The target is a MarR family DNA-binding transcriptional regulator from Mycobacteriaceae.

Target sequence: MSEQRAGIAELDERIPFLLAQLGSHISSDFQRRLAPIGADPRTYAVLVALASDDGQSQRQLSERLGIHRNAMVTVIDNLEQRGLAKRLPHPEDRRAVAVTLTAKARRLLPALHEQGRSIEDQITAPLSPKERATLRRLLQRVAAGAGLIPGVHPQLA

Starting minibinder sequence: PRLSYDDPEDRALAQELMRRGRRAERKAERDGDLEAEREAYALQTTLVDLFGSEGFLRADADYDAAQ

Folding the sequences together gives this model.
Amino acid sequence: MSEQRAGIAELDERIPFLLAQLGSHISSDFQRRLAPIGADPRTYAVLVALASDDGQSQRQLSERLGIHRNAMVTVIDNLEQRGLAKRLPHPEDRRAVAVTLTAKARRLLPALHEQGRSIEDQITAPLSPKERATLRRLLQRVAAGAGLIPGVHPQLA
Amino acid sequence: PRLSYDDPEDRALAQELMRRGRRAERKAERDGDLEAEREAYALQTTLVDLFGSEGFLRADADYDAAQ
Repeated sequence: MSEQRAGIAELDERIPFLLAQLGSHISSDFQRRLAPIGADPRTYAVLVALASDDGQSQRQLSERLGIHRNAMVTVIDNLEQRGLAKRLPHPEDRRAVAVTLTAKARRLLPALHEQGRSIEDQITAPLSPKERATLRRLLQRVAAGAGLIPGVHPQLA
Repeated sequence: PRLSYDDPEDRALAQELMRRGRRAERKAERDGDLEAEREAYALQTTLVDLFGSEGFLRADADYDAAQ
């Protein structure tokens, strides 16, 4: 006979509660998955952004990811310390720096993408492919209605 | 994963994929060669597809240790 903590049934009926509960779970799990690669959710977000459009300034990254400028400096410092990014002279503004991926970071991109796919597969495992697609569309629609910017991680600010 | 880094024959394949990927990576860096860059990414993607991120990281670490 196993003992389990009982939840509050009324909260389990509320979509905002379900989203917060899942978000907390996913955040913890994602941190554990990224640790062996030498990444965390903030560095992951920056690495993915640079994989899509390399050579962005720190300001561009801050604005696009919703990470405060002070925190972004720390994130990029960590990436440089780990050999995953480097600051170079910006080609269009000599007073700015372009943040670029190193060869080491590019080599790790397939593993980083696999972790993103793996956690999605794990938490959506009870869903059919059609239900998964529907959930994605509904979540994107709700996020847009709330004024959230696509691709911005809320715990990174 | 489809293959196991603990199996000697599978590990030999992983090590060969890593060697080829690193060679393509060096060529891309040296020559600005976009085809070499795409080849490196494809080889590393294949390694991850076959061995998962864990096997990939083991192959990556073993390559660095052997240098």

All structures and effects on binding described here come from computational prediction, so they are plausible estimates and not measurements.

## Trial 1: positions 25 and 37

The replacements p.Glu25Asp/p.Glu37Ile are predicted to weaken binding greatly relative to the parent, the best design so far and here the starting sequence. In the parent, Glu25 on binder helix 1 rests against target Ala103 and forms a salt bridge with target Arg107, while Glu37 on helix 2 pairs with target Arg106. The variant cannot be placed reliably on the target, so its contacts are unknown. Aspartate keeps the charge but may be too short to reach Arg107. Isoleucine cannot form a salt bridge, although that loss need not be the cause.

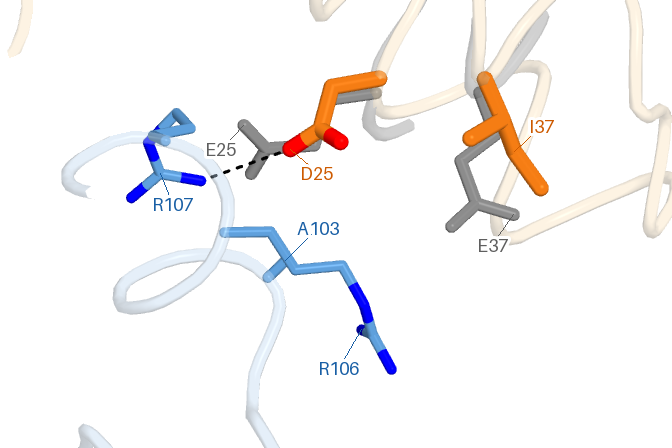
The p.Glu25Asp/p.Glu37Ile replacements near target Ala103, Arg106 and Arg107, with old side chains in gray, new ones in orange and target residues in blue. Each close-up shows one of several predicted models, with close polar atoms joined by dashes; the description keeps to bonds found in a majority of the models.

## Trial 2: positions 22, 37 and 57

In the p.Arg22Met/p.Glu37Gln/p.Leu57Tyr variant, predicted recognition of the target is far poorer. The parent's Arg22 lies against target Arg107 despite their like charges, and Leu57 on helix 3 meets target Pro36 and Ile37. Methionine would remove the repulsion and glutamine would give up the salt bridge to target Arg106, but no dependable complex emerges. Tyrosine may be too bulky for the site that leucine fills.

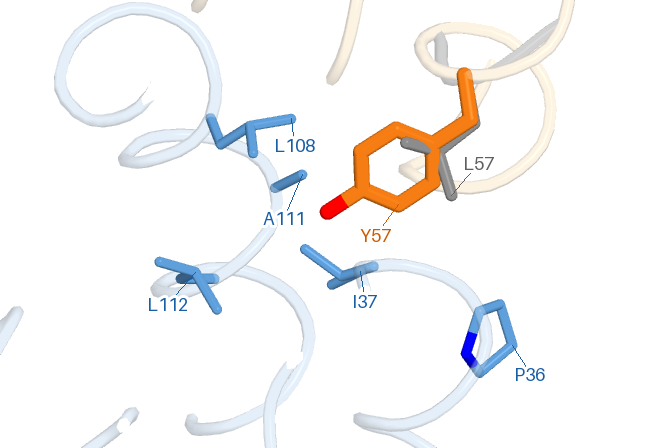
The p.Leu57Tyr replacement, laid onto the parent's pose, near target Pro36, Ile37 and Leu108.

## Trial 3: positions 18 and 41

With p.Met18Glu/p.Tyr41Ser in place, the binder is predicted to fall far short of the parent. Binder Met18 has no consistent contact with the target, whereas the ring of Tyr41 covers target Pro110. Aromatic rings pair well with proline, and serine offers little comparable surface. That loss could explain the variant's uncertain placement, though a new charge at position 18 might also disturb the binder's fold.

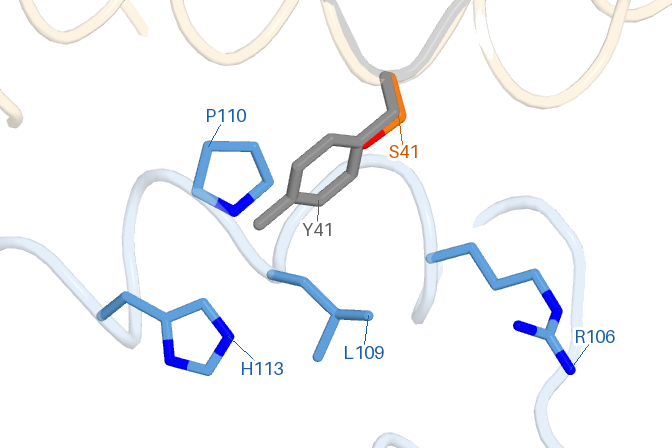
The p.Tyr41Ser replacement, laid onto the parent's pose, near target Leu109 and Pro110.

## Trial 4: positions 37 and 45

Carrying p.Glu37Lys/p.Thr45Ala, the modelled complex appears far less stable than the parent's, and its arrangement is uncertain. Lysine puts a positive charge where binder Glu37 paired with target Arg106, which may turn attraction into repulsion. Alanine trims the side chain with which binder Thr45 touches target Pro110. The two effects cannot be separated.

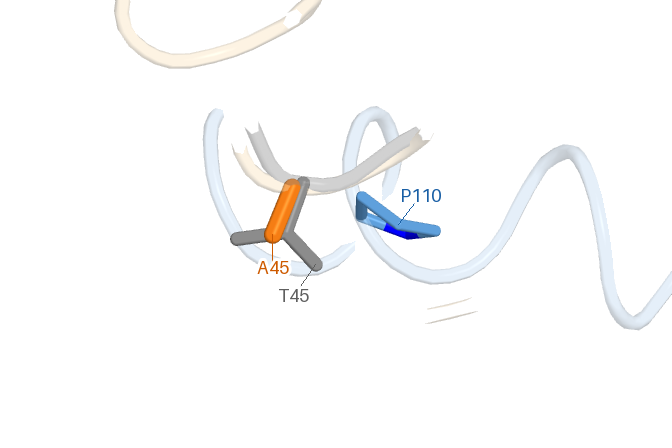
The p.Thr45Ala replacement, laid onto the parent's pose, beside target Pro110.

## Trial 5: positions 29 and 44

The pair p.Glu29Phe/p.Gln44Glu sharply weakens predicted binding. In the parent, Glu29 touches target Ala103 and Gln44 lies along target Arg107. Glutamate might seem a natural partner for that arginine, yet no reliable binding mode is found. Binder Glu25 and Asp60 already pair with it, so more negative charge may add little, and a rigid ring at position 29 may fit poorly.

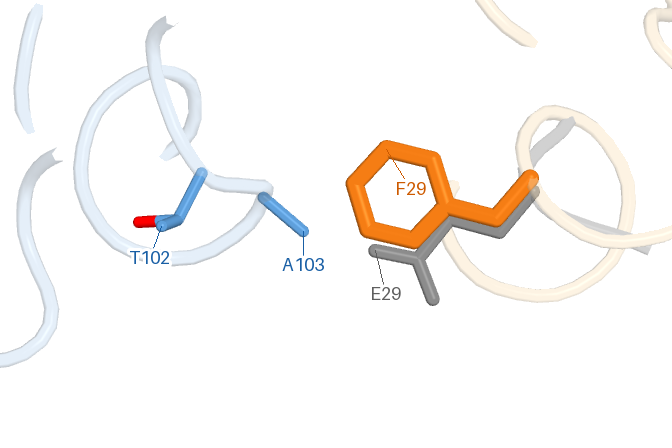
The p.Glu29Phe replacement, laid onto the parent's pose, near target Thr102 and Ala103.

## Trial 6: positions 37 and 44

In the p.Glu37Met/p.Gln44Trp variant, predicted recognition of the target is far better. Where binder Gln44 touched only target Arg107, Trp44 spans both Arg107 and Pro110. Its broad indole ring suits the flat, charged end of an arginine as well as the nonpolar ring of a proline. Binder Met37 gives up the salt bridge to target Arg106 and makes no lasting contact in return. Elsewhere, binder Ser53 gains a backbone hydrogen bond with target Glu114, and binder Phe56 loses touch with target Ala111.

The contacts suggest that tryptophan drives the gain, although neither replacement is tested alone. The salt bridge from position 37 is evidently dispensable in this setting. Both replacements are carried forward in the new parent.

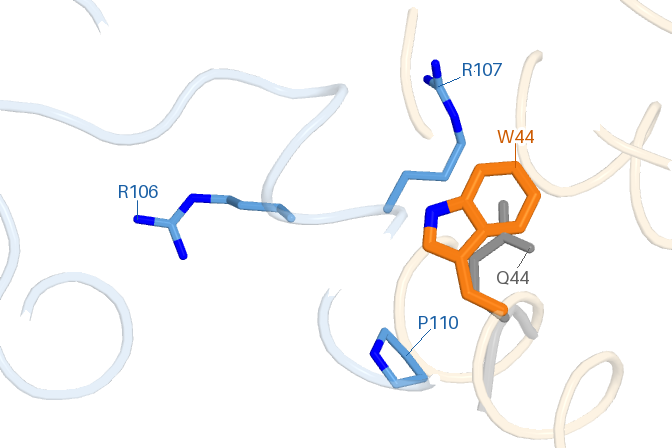
The p.Gln44Trp replacement beside target Arg106, Arg107 and Pro110.

## Trial 7: positions 29 and 52

With p.Glu29Met/p.Gly52Ala in place, the binder is expected to underperform the new parent by a wide margin, with no well-defined position on the target. Binder Glu29 touches target Ala103, and Gly52, in the loop before helix 3, only grazes target Glu114. These modest contacts do not explain the result. Glycine allows backbone angles that alanine disfavors, so the loop may depend on it.

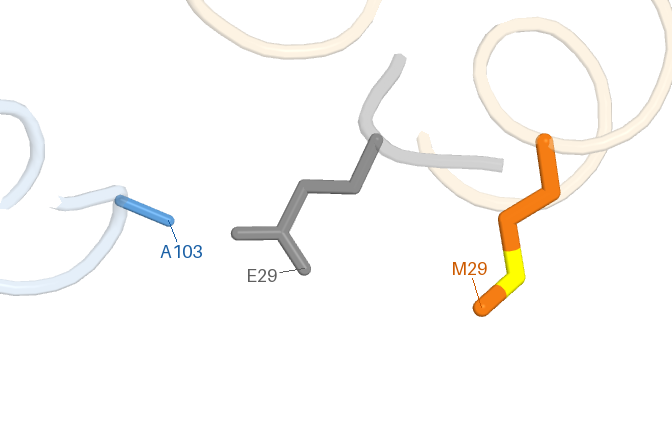
The p.Glu29Met replacement, laid onto the parent's pose, beside target Ala103.

## Trial 8: positions 56 and 57

Carrying p.Phe56Ile/p.Leu57Asn, the complex is predicted to be much less stable than the parent's. On binder helix 3, Phe56 lies against target Arg107, and Leu57 against target Pro36 and Ile37. Isoleucine removes the aromatic face, and asparagine brings a polar amide to a nonpolar patch. Either could account for the lack of a reliable fit.

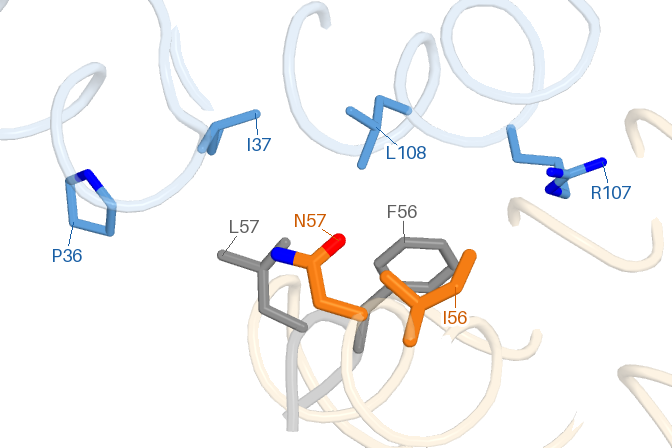
The p.Phe56Ile/p.Leu57Asn replacements near target Pro36, Ile37, Arg107 and Leu108.

## Trial 9: positions 25, 45 and 53

The combination p.Glu25Arg/p.Thr45Ser/p.Ser53Thr is predicted to weaken binding severely, leaving the binding mode unresolved. Arginine at binder position 25 would face target Arg107 with a like charge, in place of a salt bridge. Binder Ser53 nestles against target Ala111, hydrogen bonding to its backbone and to Glu114 and Gln115. Threonine keeps the hydroxyl, but its methyl group may crowd this site. Binder Thr45 now only brushes target Pro110, making its replacement a less obvious cause.

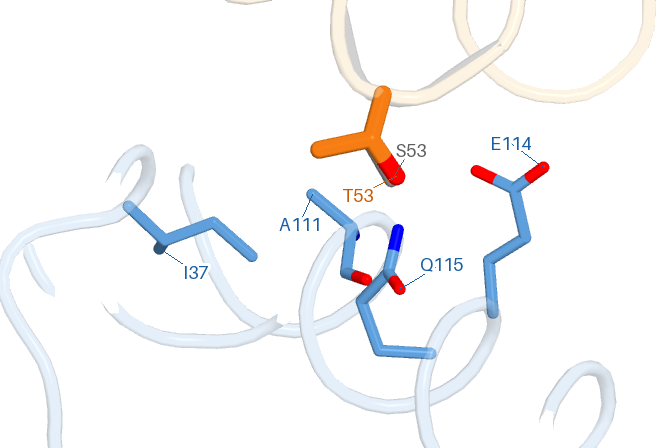
The p.Ser53Thr replacement, laid onto the parent's pose, near target Ala111, Glu114 and Gln115.

## Trial 10: positions 25, 45 and 57

In the p.Glu25Ala/p.Thr45Phe/p.Leu57Met variant, modelled recognition is much poorer, and no trustworthy complex forms. Alanine cannot maintain the salt bridge from binder position 25 to target Arg107. Phenylalanine adds considerable bulk near target Pro110, while methionine stays nonpolar but offers a different shape to target Pro36 and Ile37. The lost charge pair is one plausible cause among these.

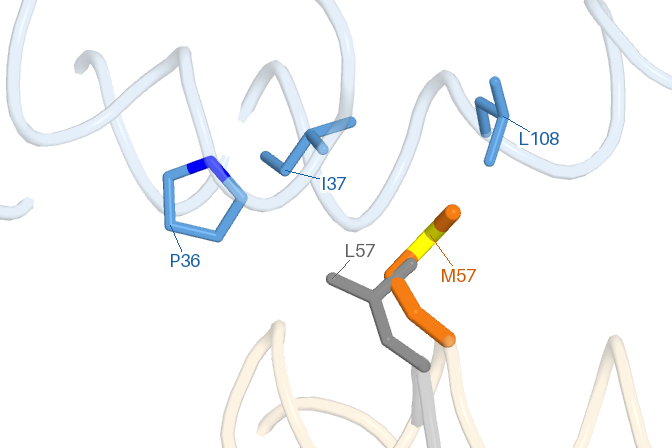
The p.Leu57Met replacement near target Pro36, Ile37 and Leu108.

## Trial 11: positions 48, 56 and 60

With p.Val48Ala/p.Phe56Asn/p.Asp60Lys in place, the binder is predicted to perform far below the parent. Binder Val48 fits against target Pro110, Ala111 and Glu114, while Phe56 touches target Arg107 and Asp60 forms a salt bridge with it. The variant, which finds no settled position, shrinks two nonpolar side chains and brings a positive charge toward that arginine. Lost packing and repulsion may both contribute.

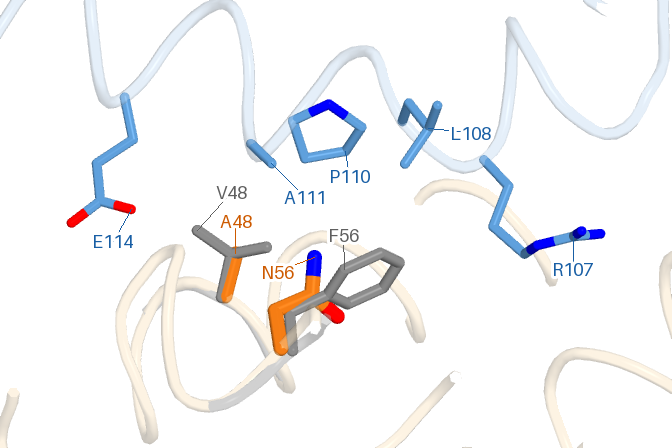
The p.Val48Ala/p.Phe56Asn replacements, laid onto the parent's pose, near target Arg107, Pro110, Ala111 and Glu114.

## Trial 12: positions 25, 44 and 53

Carrying p.Glu25Tyr/p.Trp44Leu/p.Ser53Tyr, the computed complex appears far less stable than the parent's and has no reliable geometry. Binder position 25 loses the charge that pairs with target Arg107, and Leu44 lacks the ring that spans target Arg107 and Pro110. Tyrosine is probably too large to reproduce the close hydrogen bonds of binder Ser53 around target Ala111.

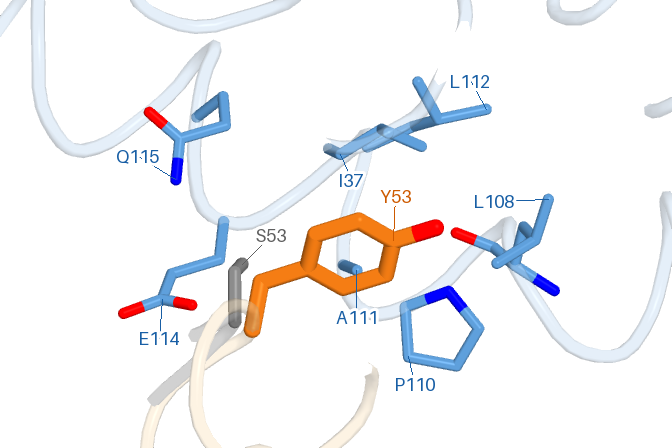
The p.Ser53Tyr replacement, laid onto the parent's pose, near target Ala111, Glu114 and Gln115.

## Trial 13: positions 34, 51 and 60

The set p.Leu34Glu/p.Phe51Tyr/p.Asp60Trp strengthens predicted binding. Binder Asp60 formed a salt bridge with target Arg107, whereas Trp60 lies across target Lys104, Arg107 and Leu108. The long hydrocarbon stems of lysine and arginine, together with leucine, offer a good surface for an indole ring. Binder Phe56 also regains its contact with target Ala111.

Binder positions 34 and 51 make no consistent target contact before or after. The wider packing of Trp60 is thus the likeliest explanation, though indirect help from the other replacements remains possible. All three are carried forward in the new parent.

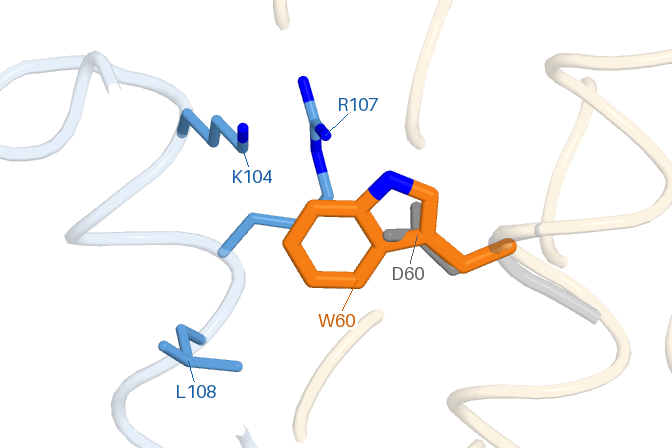
The p.Asp60Trp replacement beside target Lys104, Arg107 and Leu108.

## Trial 14: positions 25, 41 and 56

In the p.Glu25Asp/p.Tyr41Phe/p.Phe56Asp variant, predicted recognition is far poorer than in the new parent, and placement is uncertain. Binder Tyr41 now touches target Leu109 as well as Pro110, and phenylalanine preserves its ring. The other replacements seem more disruptive: Asp25 shortens the remaining salt-bridge partner of target Arg107, and Asp56 substitutes a small charged group for the ring against target Arg107 and Ala111.

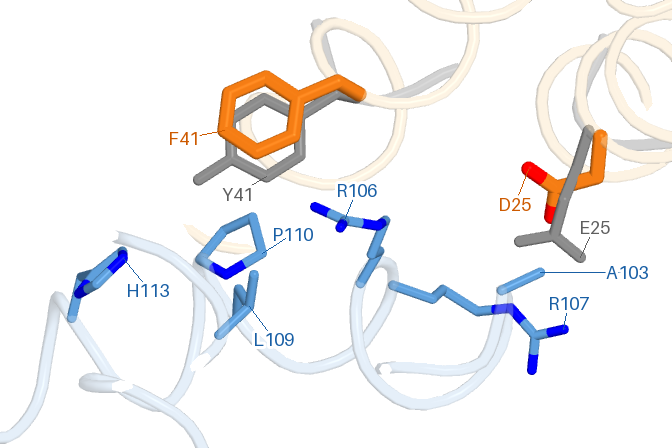
The p.Glu25Asp/p.Tyr41Phe replacements, laid onto the parent's pose, near target Ala103, Arg107, Leu109 and Pro110.

## Trial 15: positions 25, 41 and 56

With p.Glu25Lys/p.Tyr41Trp/p.Phe56Leu in place, the binder is expected to trail the parent badly, again without a dependable fit. Binder Lys25 reverses the charge facing target Arg107, and Leu56 removes an aromatic contact with the same residue. Tryptophan at position 41 may not suit the space beside target Leu109 and Pro110, but its effect cannot be judged in this company.

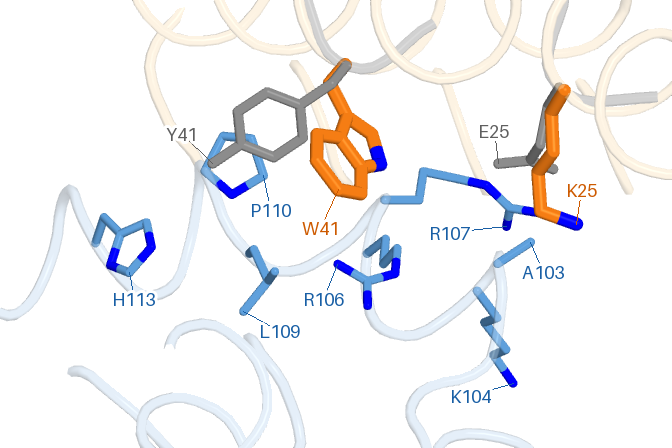
The p.Glu25Lys/p.Tyr41Trp replacements, laid onto the parent's pose, near target Ala103, Arg107, Leu109 and Pro110.

## Trial 16: positions 25 and 29

Carrying p.Glu25Arg/p.Glu29Gln, the complex is predicted to be much less stable than the parent's. Both binder glutamates touch target Ala103, and Glu25 also pairs with target Arg107. Glutamine keeps roughly the shape of glutamate, but together the replacements turn an acidic patch basic. Repulsion from Arg107 is a reasonable explanation for the poorly defined complex.

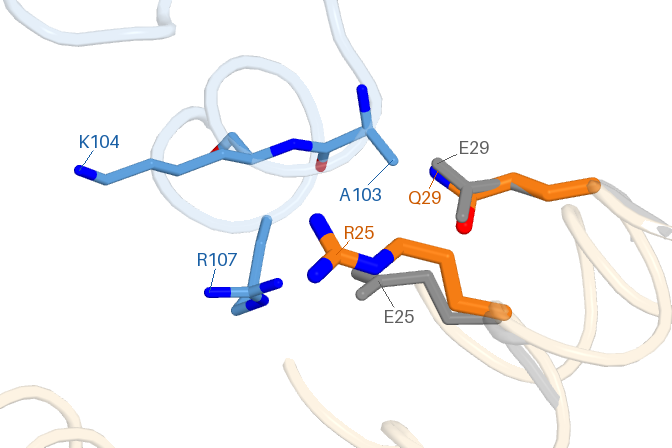
The p.Glu25Arg/p.Glu29Gln replacements, laid onto the parent's pose, near target Ala103, Lys104 and Arg107.

## Trial 17: positions 25 and 48

The pair p.Glu25Ser/p.Val48Ser greatly weakens predicted binding, and the binder cannot be positioned with confidence. Serine at binder position 25 is too short and lacks the charge to pair with target Arg107. At position 48 it removes the branched nonpolar surface that meets target Pro110, Ala111 and Glu114. Both losses may matter.

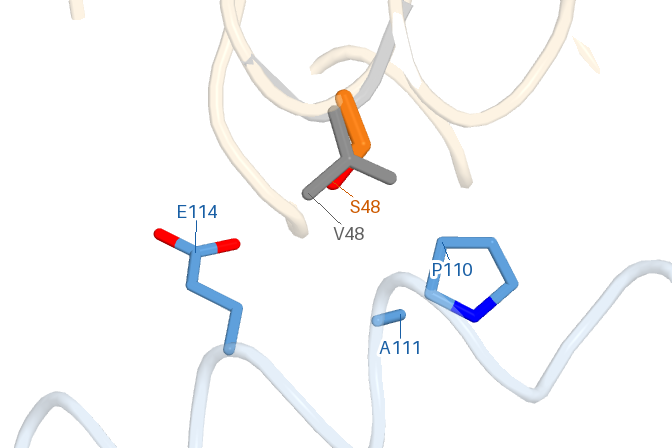
The p.Val48Ser replacement, laid onto the parent's pose, near target Pro110, Ala111 and Glu114.

## The final design

The best design is the variant from trial 13, which carries p.Leu34Glu/p.Glu37Met/p.Gln44Trp/p.Phe51Tyr/p.Asp60Trp. It is predicted to bind far better than the starting sequence, and its interface is modelled with confidence.

Final sequence: PRLSYDDPEDRALAQELMRRGRRAERKAERDGDEEAMREAYALWTTLVDLYGSEGFLRAWADYDAAQ

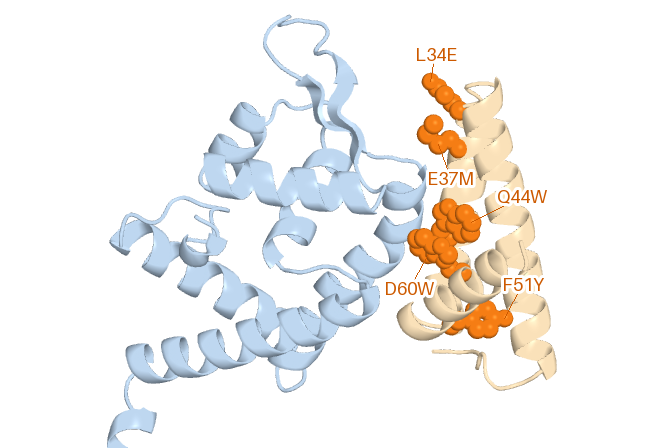
The final complex, with the target in pale blue, the binder in pale orange and side chains that differ from the start as orange spheres.

## What the target asks of a binder

The predictions favor aromatic packing around target Arg107 and Pro110. Binder Trp44 spans both, Trp60 covers target Lys104, Arg107 and Leu108, Phe56 meets target Arg107 and Ala111, and Tyr41 rests on target Leu109 and Pro110. Both improvements introduce a tryptophan beside Arg107 while giving up a salt bridge, so a charged target residue need not be met only with opposite charges.

Glutamate still appears preferred at binder position 25, where it pairs with target Arg107. Every variant that replaces it fares much worse, although each carries other changes. With the same caveat, the predictions favor keeping Glu29 beside target Ala103, nonpolar Val48 against target Pro110 and Ala111, and Leu57 against target Ile37. Position 53 seems to need a small serine, which in the final design hydrogen bonds to target Gln115 and the backbone of Ala111.

The predicted changes to avoid are new positive charges facing target Arg106 or Arg107, extra bulk at binder position 53, and small or polar substitutes for the rings and nonpolar side chains that carry the interface.